Engineer: The target is the small subunit of molybdopterin converting factor from Marinicella: MKITIEFYGKLKAEFSEHPIEWQSDAVTVNDIYHQLCKQHQKQPNTQVIKPIINDSFCDWQQVVNDGDVIGFFPPASGG

The starting binder is a nanobody, numbered sequentially along its chain: QVQLQESGGGLVQAGGSLRLSCAASGSISGIDALGWYRQAPGKQRELVAVILGRRIDYADSVKGRFTISRDNAKNTVYLQMDSLRPEDTAVYYCNAQILTPDGEAYWGQGTQVTVSS

Co-folded model of the target and the binder:
């Protein structure tokens, strides 16, 4: 399947400033996030990062379909 | 550029309600994310509720009890807290984020919420 990835805030600097087209047989948003972390040599942080699918926040087990837009939002840390 | 001031905290018995307000000195229409965070003594600050455009999310511990909202005409963000529990005791902070790579978060000074059993 083919999807679009968007990183918000400081995650743009850690991953990509621009949307990424991502091709994968992954099933869930969690699977996609772990693939992206592995490619970018980053430690996953699912306890802090909030995932988004299209126009909604979602949980990490959200099923992903062809053409979905997946986003990752980093809440503010205390300063 | 944006200054935030919380109000509405106080002492309340378990099961009670409080409504927090966060007044902004500048327009919040240009802010990407607005939220409420809390910090209990000896713990890290945690996200309680967030508005990102039309998207709203809550910490699991407050879902169904807390409601975040905004009033752009008054430059104000609210947190309605119902069915309060002693574990909700914390300093509550309003936050505004600009979600560019260089964007900084703006924080209020905090308002204390204390829930007695």
């Amino acid at each position: 399947m083919k999807i679009t990835i968007e990183f918000y805030g400081k995650l743009k600097a850690e991953f990509s400033e621009h949307p990424i087209e991502w091709q994968s047989d992954a099933v869930t948003v969690n699977d996609i996030y772990h693939q992206l972390c592995k490619q970018h040599q980053k430690q996953p942080n699912t306890q802090v990062i909030k995932p988004i699918i299209n126009d909604s926040f979602c949980d990490w087990q959200q099923v992903v379909n062809d053409g979905d837009v997946i986003g990752f939002f980093p809440p503010a840390s205390g300063g | 550029q944006v200054q935030l001031q919380e109000s509405g905290g106080g002492l309340v018995q378990a099961g009670g309600s409080l409504r927090l307000s966060c007044a902004a000195s500048g327009s919040i229409s240009g802010i990407d994310a607005l939220g409420w965070y809390r910090q209990a003594p000896g713990k890290q600050r945690e996200l309680v509720a967030v508005i990102l455009g039309r998207r709203i999310d809550y910490a699991d511990s407050v879902k169904g009890r807390f409601t975040i909202s905004r009033d752009n005409a008054k430059n104000t963000v609210y947190l309605q807290m119902d069915s309060l529990r002693p574990e909700d005791t914390a300093v509550y902070y309003c936050n505004a984020q600009i979600l560019t790579p260089d964007g900084e978060a703006y924080w209020g000074q905090g308002t204390q919420v204390t829930v007695s059993s």

How does it sit?

Analyst: The binder's CDR2 covers the target's Tyr8, Phe57 and Phe73, with salt bridges to target Lys50 and Asp55. CDR3 runs past target Gly9 and Lys12, while framework residues meet target Pro75 and Ala76. These structures are computed, and every verdict on binding is a prediction from the modelled interface, not a measurement.

Engineer: With binder Tyr58 to Phe, would it hold the target more firmly?

Analyst: No, about as firmly, by prediction. Either ring only grazes target Lys50 from CDR2, so the hydroxyl seems dispensable. Binder Arg54 loses its salt bridge to target Asp55 at no evident cost.

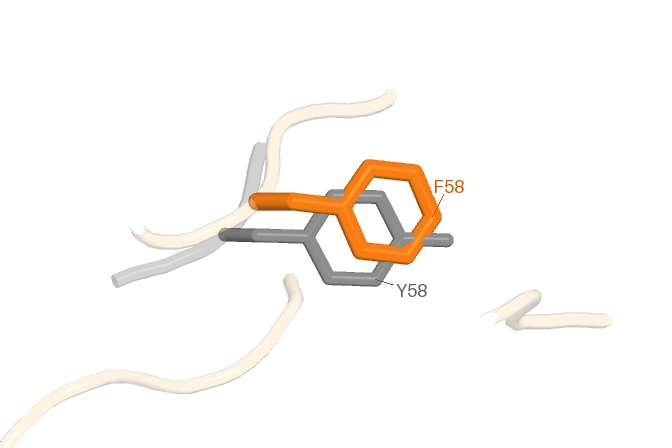
Tyr58 to Phe, with no target residue near enough to draw; close-ups show the old side chain in gray, the new in orange and target residues in blue. Each close-up shows one of several predicted models, with close polar atoms joined by dashes; only those that persist from model to model count as bonds in the text.

Engineer: Would it bind better or worse after Leu52 to Lys?

Analyst: Far worse, apparently, with no reliable pose predicted. This CDR2 leucine rests against the target's Tyr8, Phe57 and Phe73. Burying a charge among those rings is probably costly.

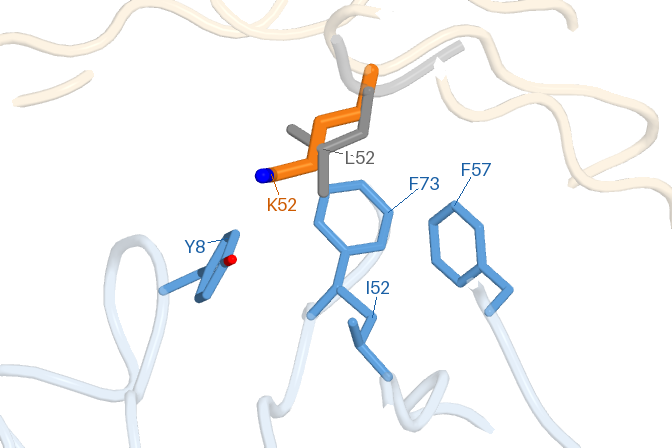
Leu52 to Lys, laid onto the earlier pose, with target Tyr8, Ile52, Phe57 and Phe73.

Engineer: Characterise the effect of Arg55 to Gln.

Analyst: Very unfavourable: predicted binding suffers and the placement becomes uncertain. The arginine, in CDR2, lies along target Ile52, Asp55, Ser56 and Phe57 and hydrogen-bonds to the backbone of target Asn54. Shorter, uncharged glutamine may be unable to reproduce that fit.

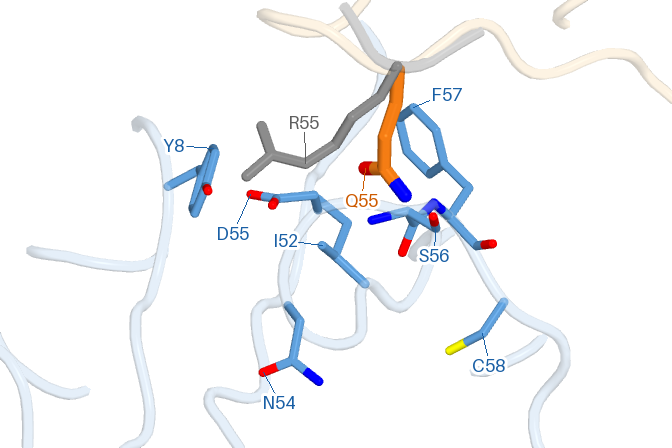
Arg55 to Gln, laid onto the earlier pose, with target Ile52 and Asn54 through Phe57.

Engineer: Is the effect of Arg55 to Asp with Ile56 to Val positive, negative or null?

Analyst: Strongly negative in the prediction, which settles on no pose. Aspartate could repel the target's Asp55, while binder Ile56 only brushes target Phe57 to begin with. The charge is the likelier culprit, but the swaps come together.

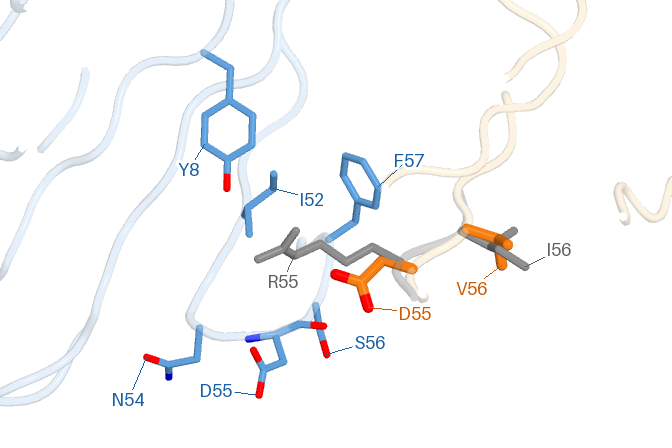
Arg55 to Asp with Ile56 to Val, laid onto the earlier pose, near target Ile52, Asp55 and Phe57.

Engineer: Does the variant with Asp57 to Glu and Leu99 to Ile outperform the running best?

Analyst: No, it is predicted to underperform badly and cannot be placed reliably. Binder Asp57 pairs with target Lys50. Leu99, in CDR3, nestles against target Tyr8, Gly9 and Phe73, with a backbone hydrogen bond to Gly9. A longer acid or earlier branching could each upset the fit.

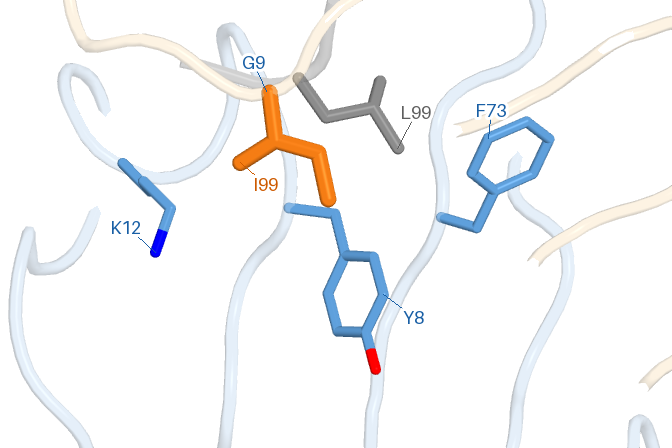
Leu99 to Ile, laid onto the earlier pose, with target Tyr8, Gly9, Lys12 and Phe73.

Engineer: Would Thr100 to Gly give a firmer hold?

Analyst: No, a far weaker one is expected, with no dependable pose. The threonine only skims target Gly9 and Lys10, so contacts don't explain this. Glycine may make CDR3 too flexible.

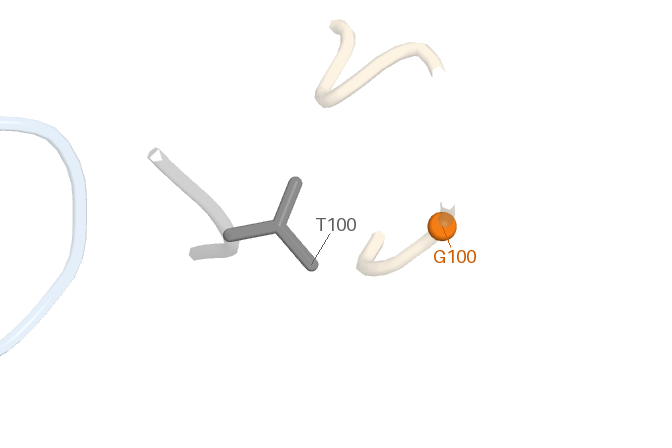
Thr100 to Gly, laid onto the earlier pose, with no target residue near enough to draw.

Engineer: Better or worse after Arg55 to Ser with Pro101 to Gly?

Analyst: Neither, predicted binding is similar. Serine touches target Ser56 and hydrogen-bonds to the backbone of target Phe57. Glycine just reaches target Lys12, where the CDR3 proline leaned on Lys12 and Glu17. Binder Leu52 trades target Phe73 for Ile52, and a few other contacts lapse. The new hydrogen bond may compensate, though neither swap is isolated.

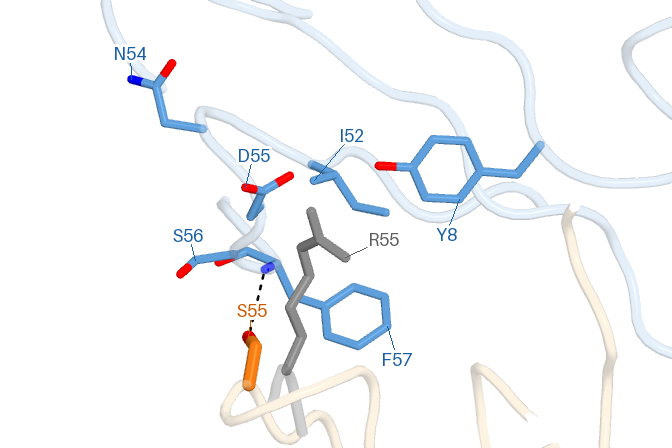
Arg55 to Ser, with target Ile52 and Asn54 through Phe57.

Engineer: What is the effect of Val50 to Ile?

Analyst: Neutral: predicted binding is essentially unaltered. Both side chains sit against target Phe57 and Phe73 from CDR2, so there seems to be room for another carbon. Binder Arg55 gains a hydrogen bond to target Tyr8 without evident benefit.

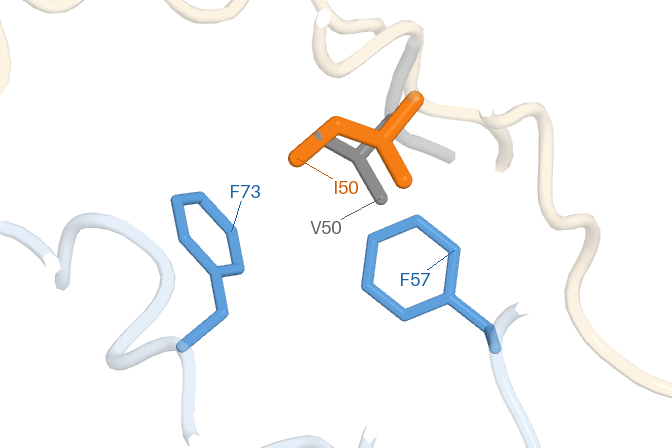
Val50 to Ile, with target Phe57 and Phe73.

Engineer: Is Ala33 to Gly positive, negative or null for affinity?

Analyst: Strongly negative, as modelled, and the pose becomes doubtful. This CDR1 alanine sets its methyl against target Phe73. Glycine probably leaves a gap and loosens the backbone.

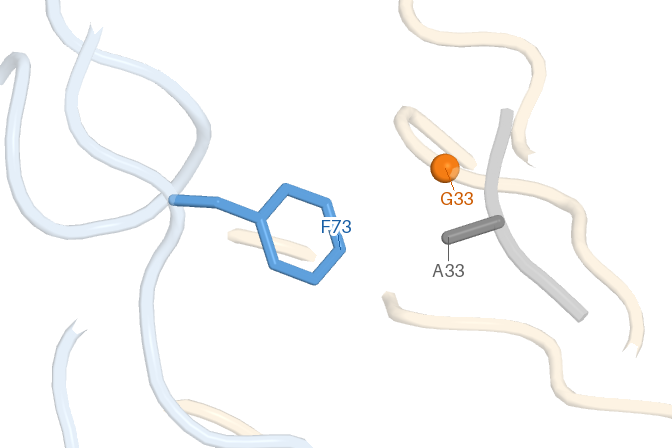
Ala33 to Gly, with target Phe73.

Engineer: Does the Gln97 to Ile variant beat the running best?

Analyst: No, it is predicted to underperform, with no convincing placement. The glutamine, in CDR3, contacts target Ala76. Isoleucine branches near the backbone and cannot donate a side-chain hydrogen bond, either of which might suit this spot poorly.

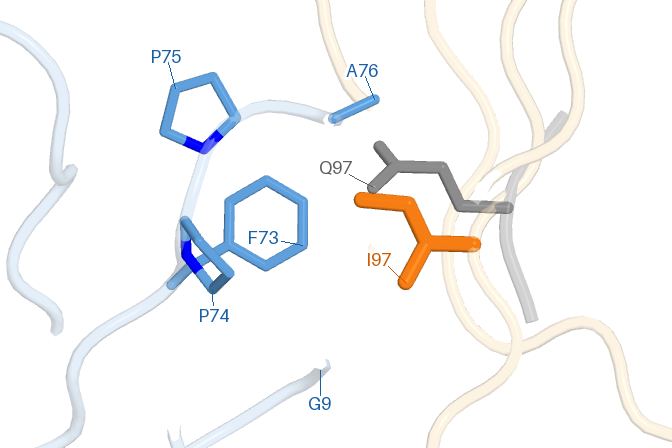
Gln97 to Ile, with target Gly9 and Phe73 through Ala76.

Engineer: Would the binder hold on more firmly with Arg55 to Gly?

Analyst: No, much less firmly by prediction, and its position is unresolved. Glycine has nothing to replace the arginine's contacts from target Ile52 to Phe57, not even a hydroxyl like serine's.

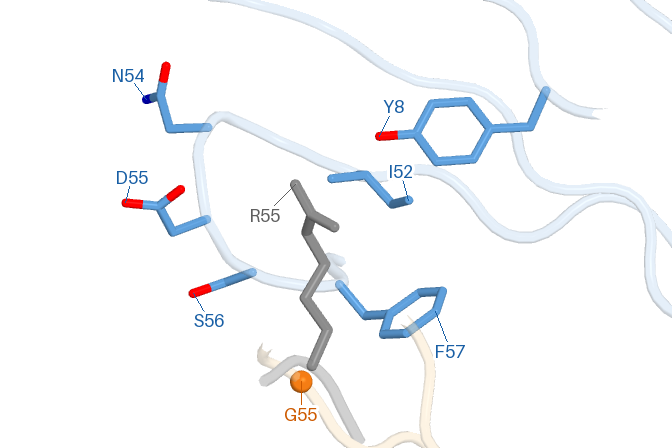
Arg55 to Gly, laid onto the earlier pose, with target Ile52 and Asn54 through Phe57.

Engineer: Would the nanobody bind better or worse after Val50 to Tyr?

Analyst: Worse, apparently, with no trustworthy pose predicted. The space against target Phe57 and Phe73 takes valine or isoleucine, but a tyrosine ring probably crowds it.

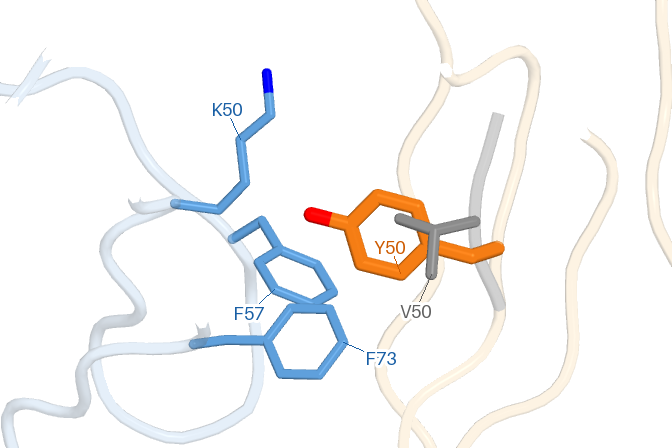
Val50 to Tyr, with target Lys50, Phe57 and Phe73.

Engineer: Characterise Leu52 to Phe.

Analyst: Favourable: predicted binding improves, and this becomes the running best. The ring keeps leucine's contacts with target Tyr8, Phe57 and Phe73 and adds target Ile52. A broader nonpolar side chain seems to fill this aromatic patch more completely.

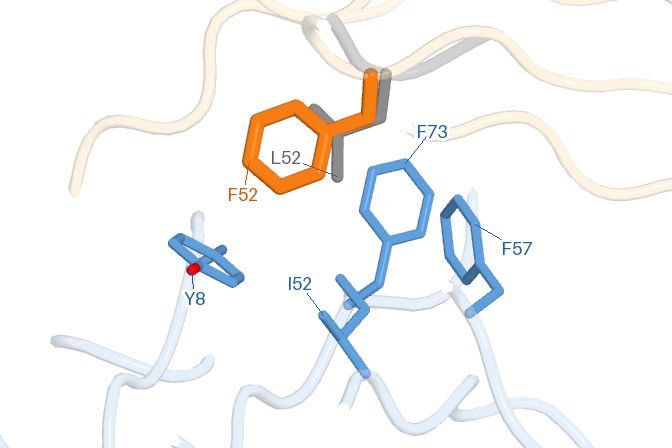
Leu52 to Phe, with target Tyr8, Ile52, Phe57 and Phe73.

Engineer: On that design, is Gly103 to Tyr positive, negative or null?

Analyst: Strongly negative, by prediction. The CDR3 glycine is at the fringe of target Lys10, and tyrosine presses against Gly9 and Lys10. But binder Leu99 loses its backbone bond to target Gly9, and Pro101 leaves target Lys12 and Glu17. The bulk seems to displace the loop.

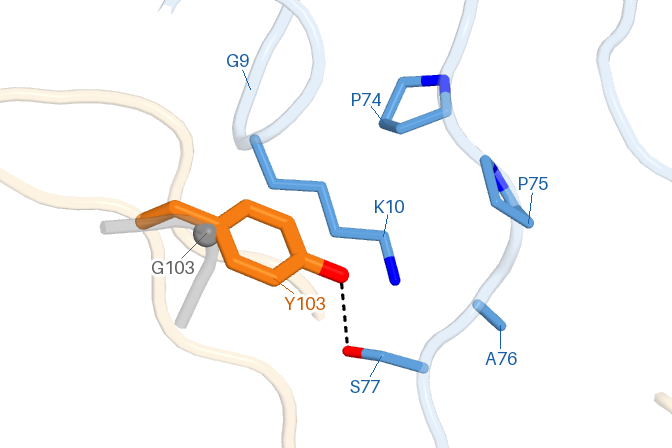
Gly103 to Tyr, with target Gly9, Lys10 and Pro74 through Ser77.

Engineer: Does Gln97 to Trp outperform the running best?

Analyst: Yes, it is predicted to, and it carries forward with Phe52. Tryptophan keeps glutamine's contact with target Ala76, reaches Phe73 and hydrogen-bonds to the backbone of Pro74. Binder Tyr37 also recovers its backbone bond to target Ala76. Unlike isoleucine, the indole offers both a flat surface and a donor, which may explain the difference.

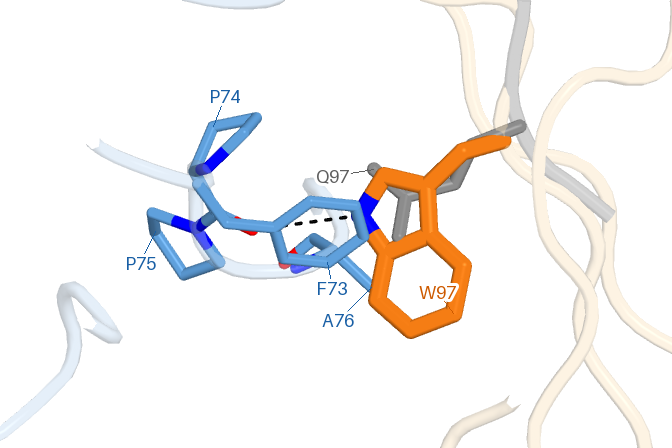
Gln97 to Trp, with target Phe73 through Ala76.

Engineer: Would Val50 to Ala tighten the hold?

Analyst: No, the modelled hold is far weaker, and no pose stands out. Alanine is probably too small to cover target Phe57 and Phe73 as valine does. With the tyrosine result, that suggests a narrow size window.

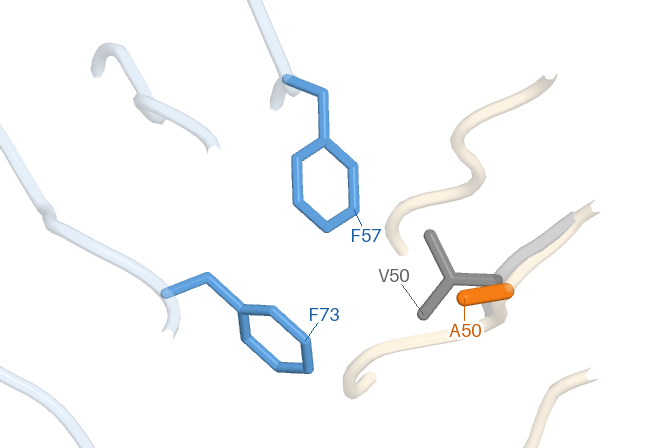
Val50 to Ala, laid onto the earlier pose, with target Phe57 and Phe73.

Engineer: Better or worse after Thr100 to Gln?

Analyst: Much worse, the prediction says. Threonine's light touch on target Gly9 and Lys10 gives way to no steady contact. Binder Leu99 loses target Tyr8 and its backbone bond to Gly9, and Pro101 loses target Lys12. Since glycine also fares badly, threonine likely helps shape the loop.

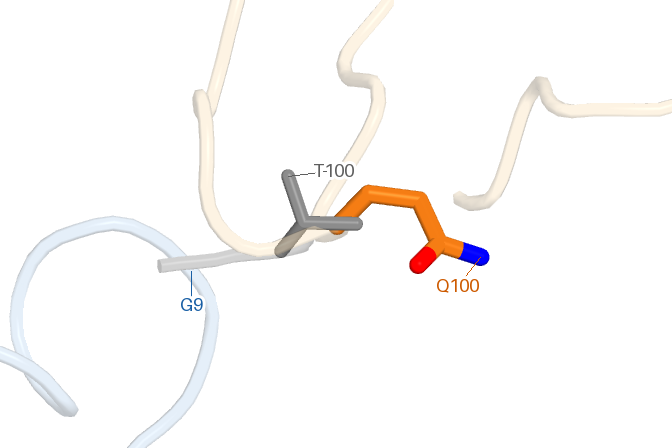
Thr100 to Gln, with target Gly9.

Engineer: What effect does Asp57 to Trp have?

Analyst: Favourable: binding is expected to improve, so it joins Phe52 and Trp97 in the running best. This CDR2 position gives up its salt bridge to target Lys50, and the indole lies against that lysine and target Phe57. Covering the lysine's carbon chain and the neighbouring ring may be worth more than the charge pair.

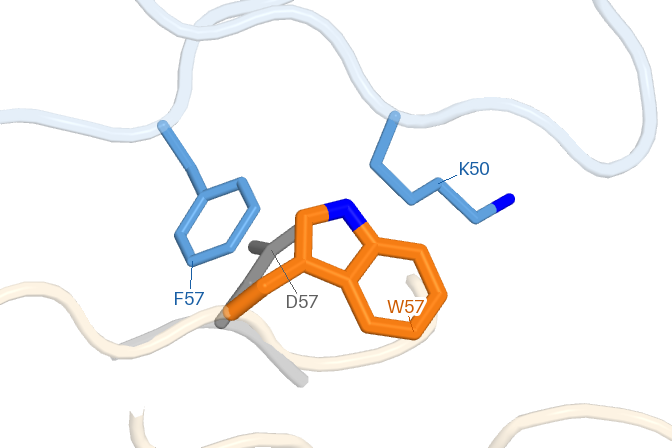
Asp57 to Trp, with target Lys50 and Phe57.

Engineer: Is Arg55 to Lys with Ala105 to Asp positive, negative or null?

Analyst: Positive in the prediction, and both carry forward. Lysine keeps the contacts with target Ile52, Asp55 and Phe57, though not the salt bridge arginine makes to Asp55 in the preceding design. In CDR3, alanine touches only target Ala76, while aspartate also hydrogen-bonds to the backbone and side chain of target Ser77. Those bonds are a plausible source of the gain, but neither swap is tested alone.

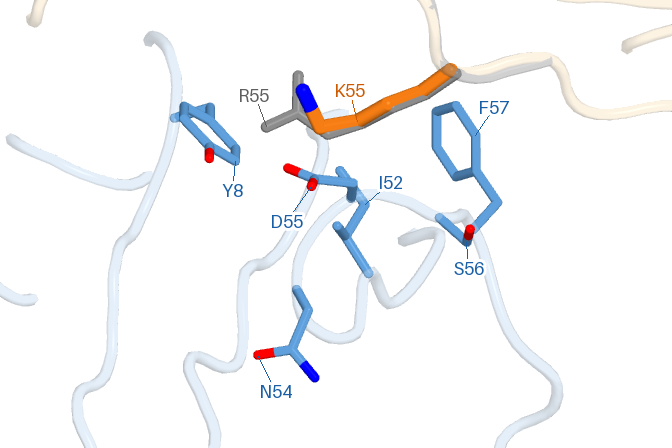
Arg55 to Lys, with target Ile52 and Asn54 through Phe57.

Engineer: Which design is best overall?

Analyst: The one with Phe52, Lys55, Trp57, Trp97 and Asp105. It is predicted to bind far better than the start, with a confidently modelled interface: QVQLQESGGGLVQAGGSLRLSCAASGSISGIDALGWYRQAPGKQRELVAVIFGRKIWYADSVKGRFTISRDNAKNTVYLQMDSLRPEDTAVYYCNAWILTPDGEDYWGQGTQVTVSS

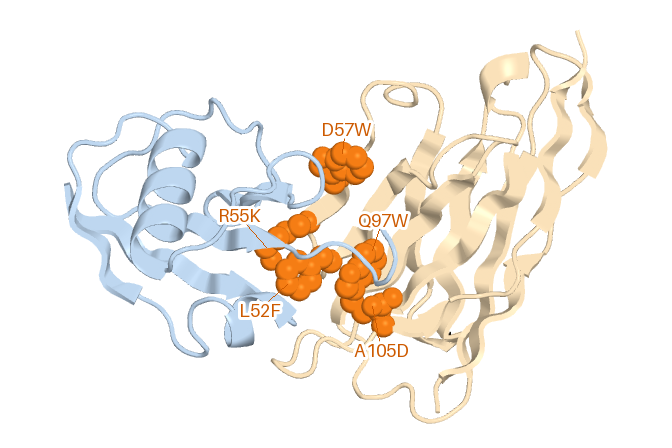
The final complex, with the target pale blue, the binder pale orange and side chains that differ from the start as orange spheres.

Engineer: So what does this target want from a binder?

Analyst: The predictions favour close nonpolar cover over the target's Tyr8, Ile52, Phe57 and Phe73. On the binder, that means alanine at 33, valine or isoleucine at 50, phenylalanine at 52, and tryptophan at 57 and 97. The target's Pro74 to Ser77 stretch offers hydrogen bonds, taken up by binder Tyr37, Trp97, Asp105 and Trp107.

At binder position 55, they favour arginine or lysine, with serine tolerated in one paired variant. They also favour keeping Thr100 and Gly103, which appear to let Leu99 hold its backbone bond to target Gly9.

On the binder, they disfavour lysine at 52, alanine or tyrosine at 50, glycine at 33, isoleucine at 97, and glutamine, glycine or probably aspartate at 55. Added contacts in CDR3 do not seem to pay if they pull the loop off the target.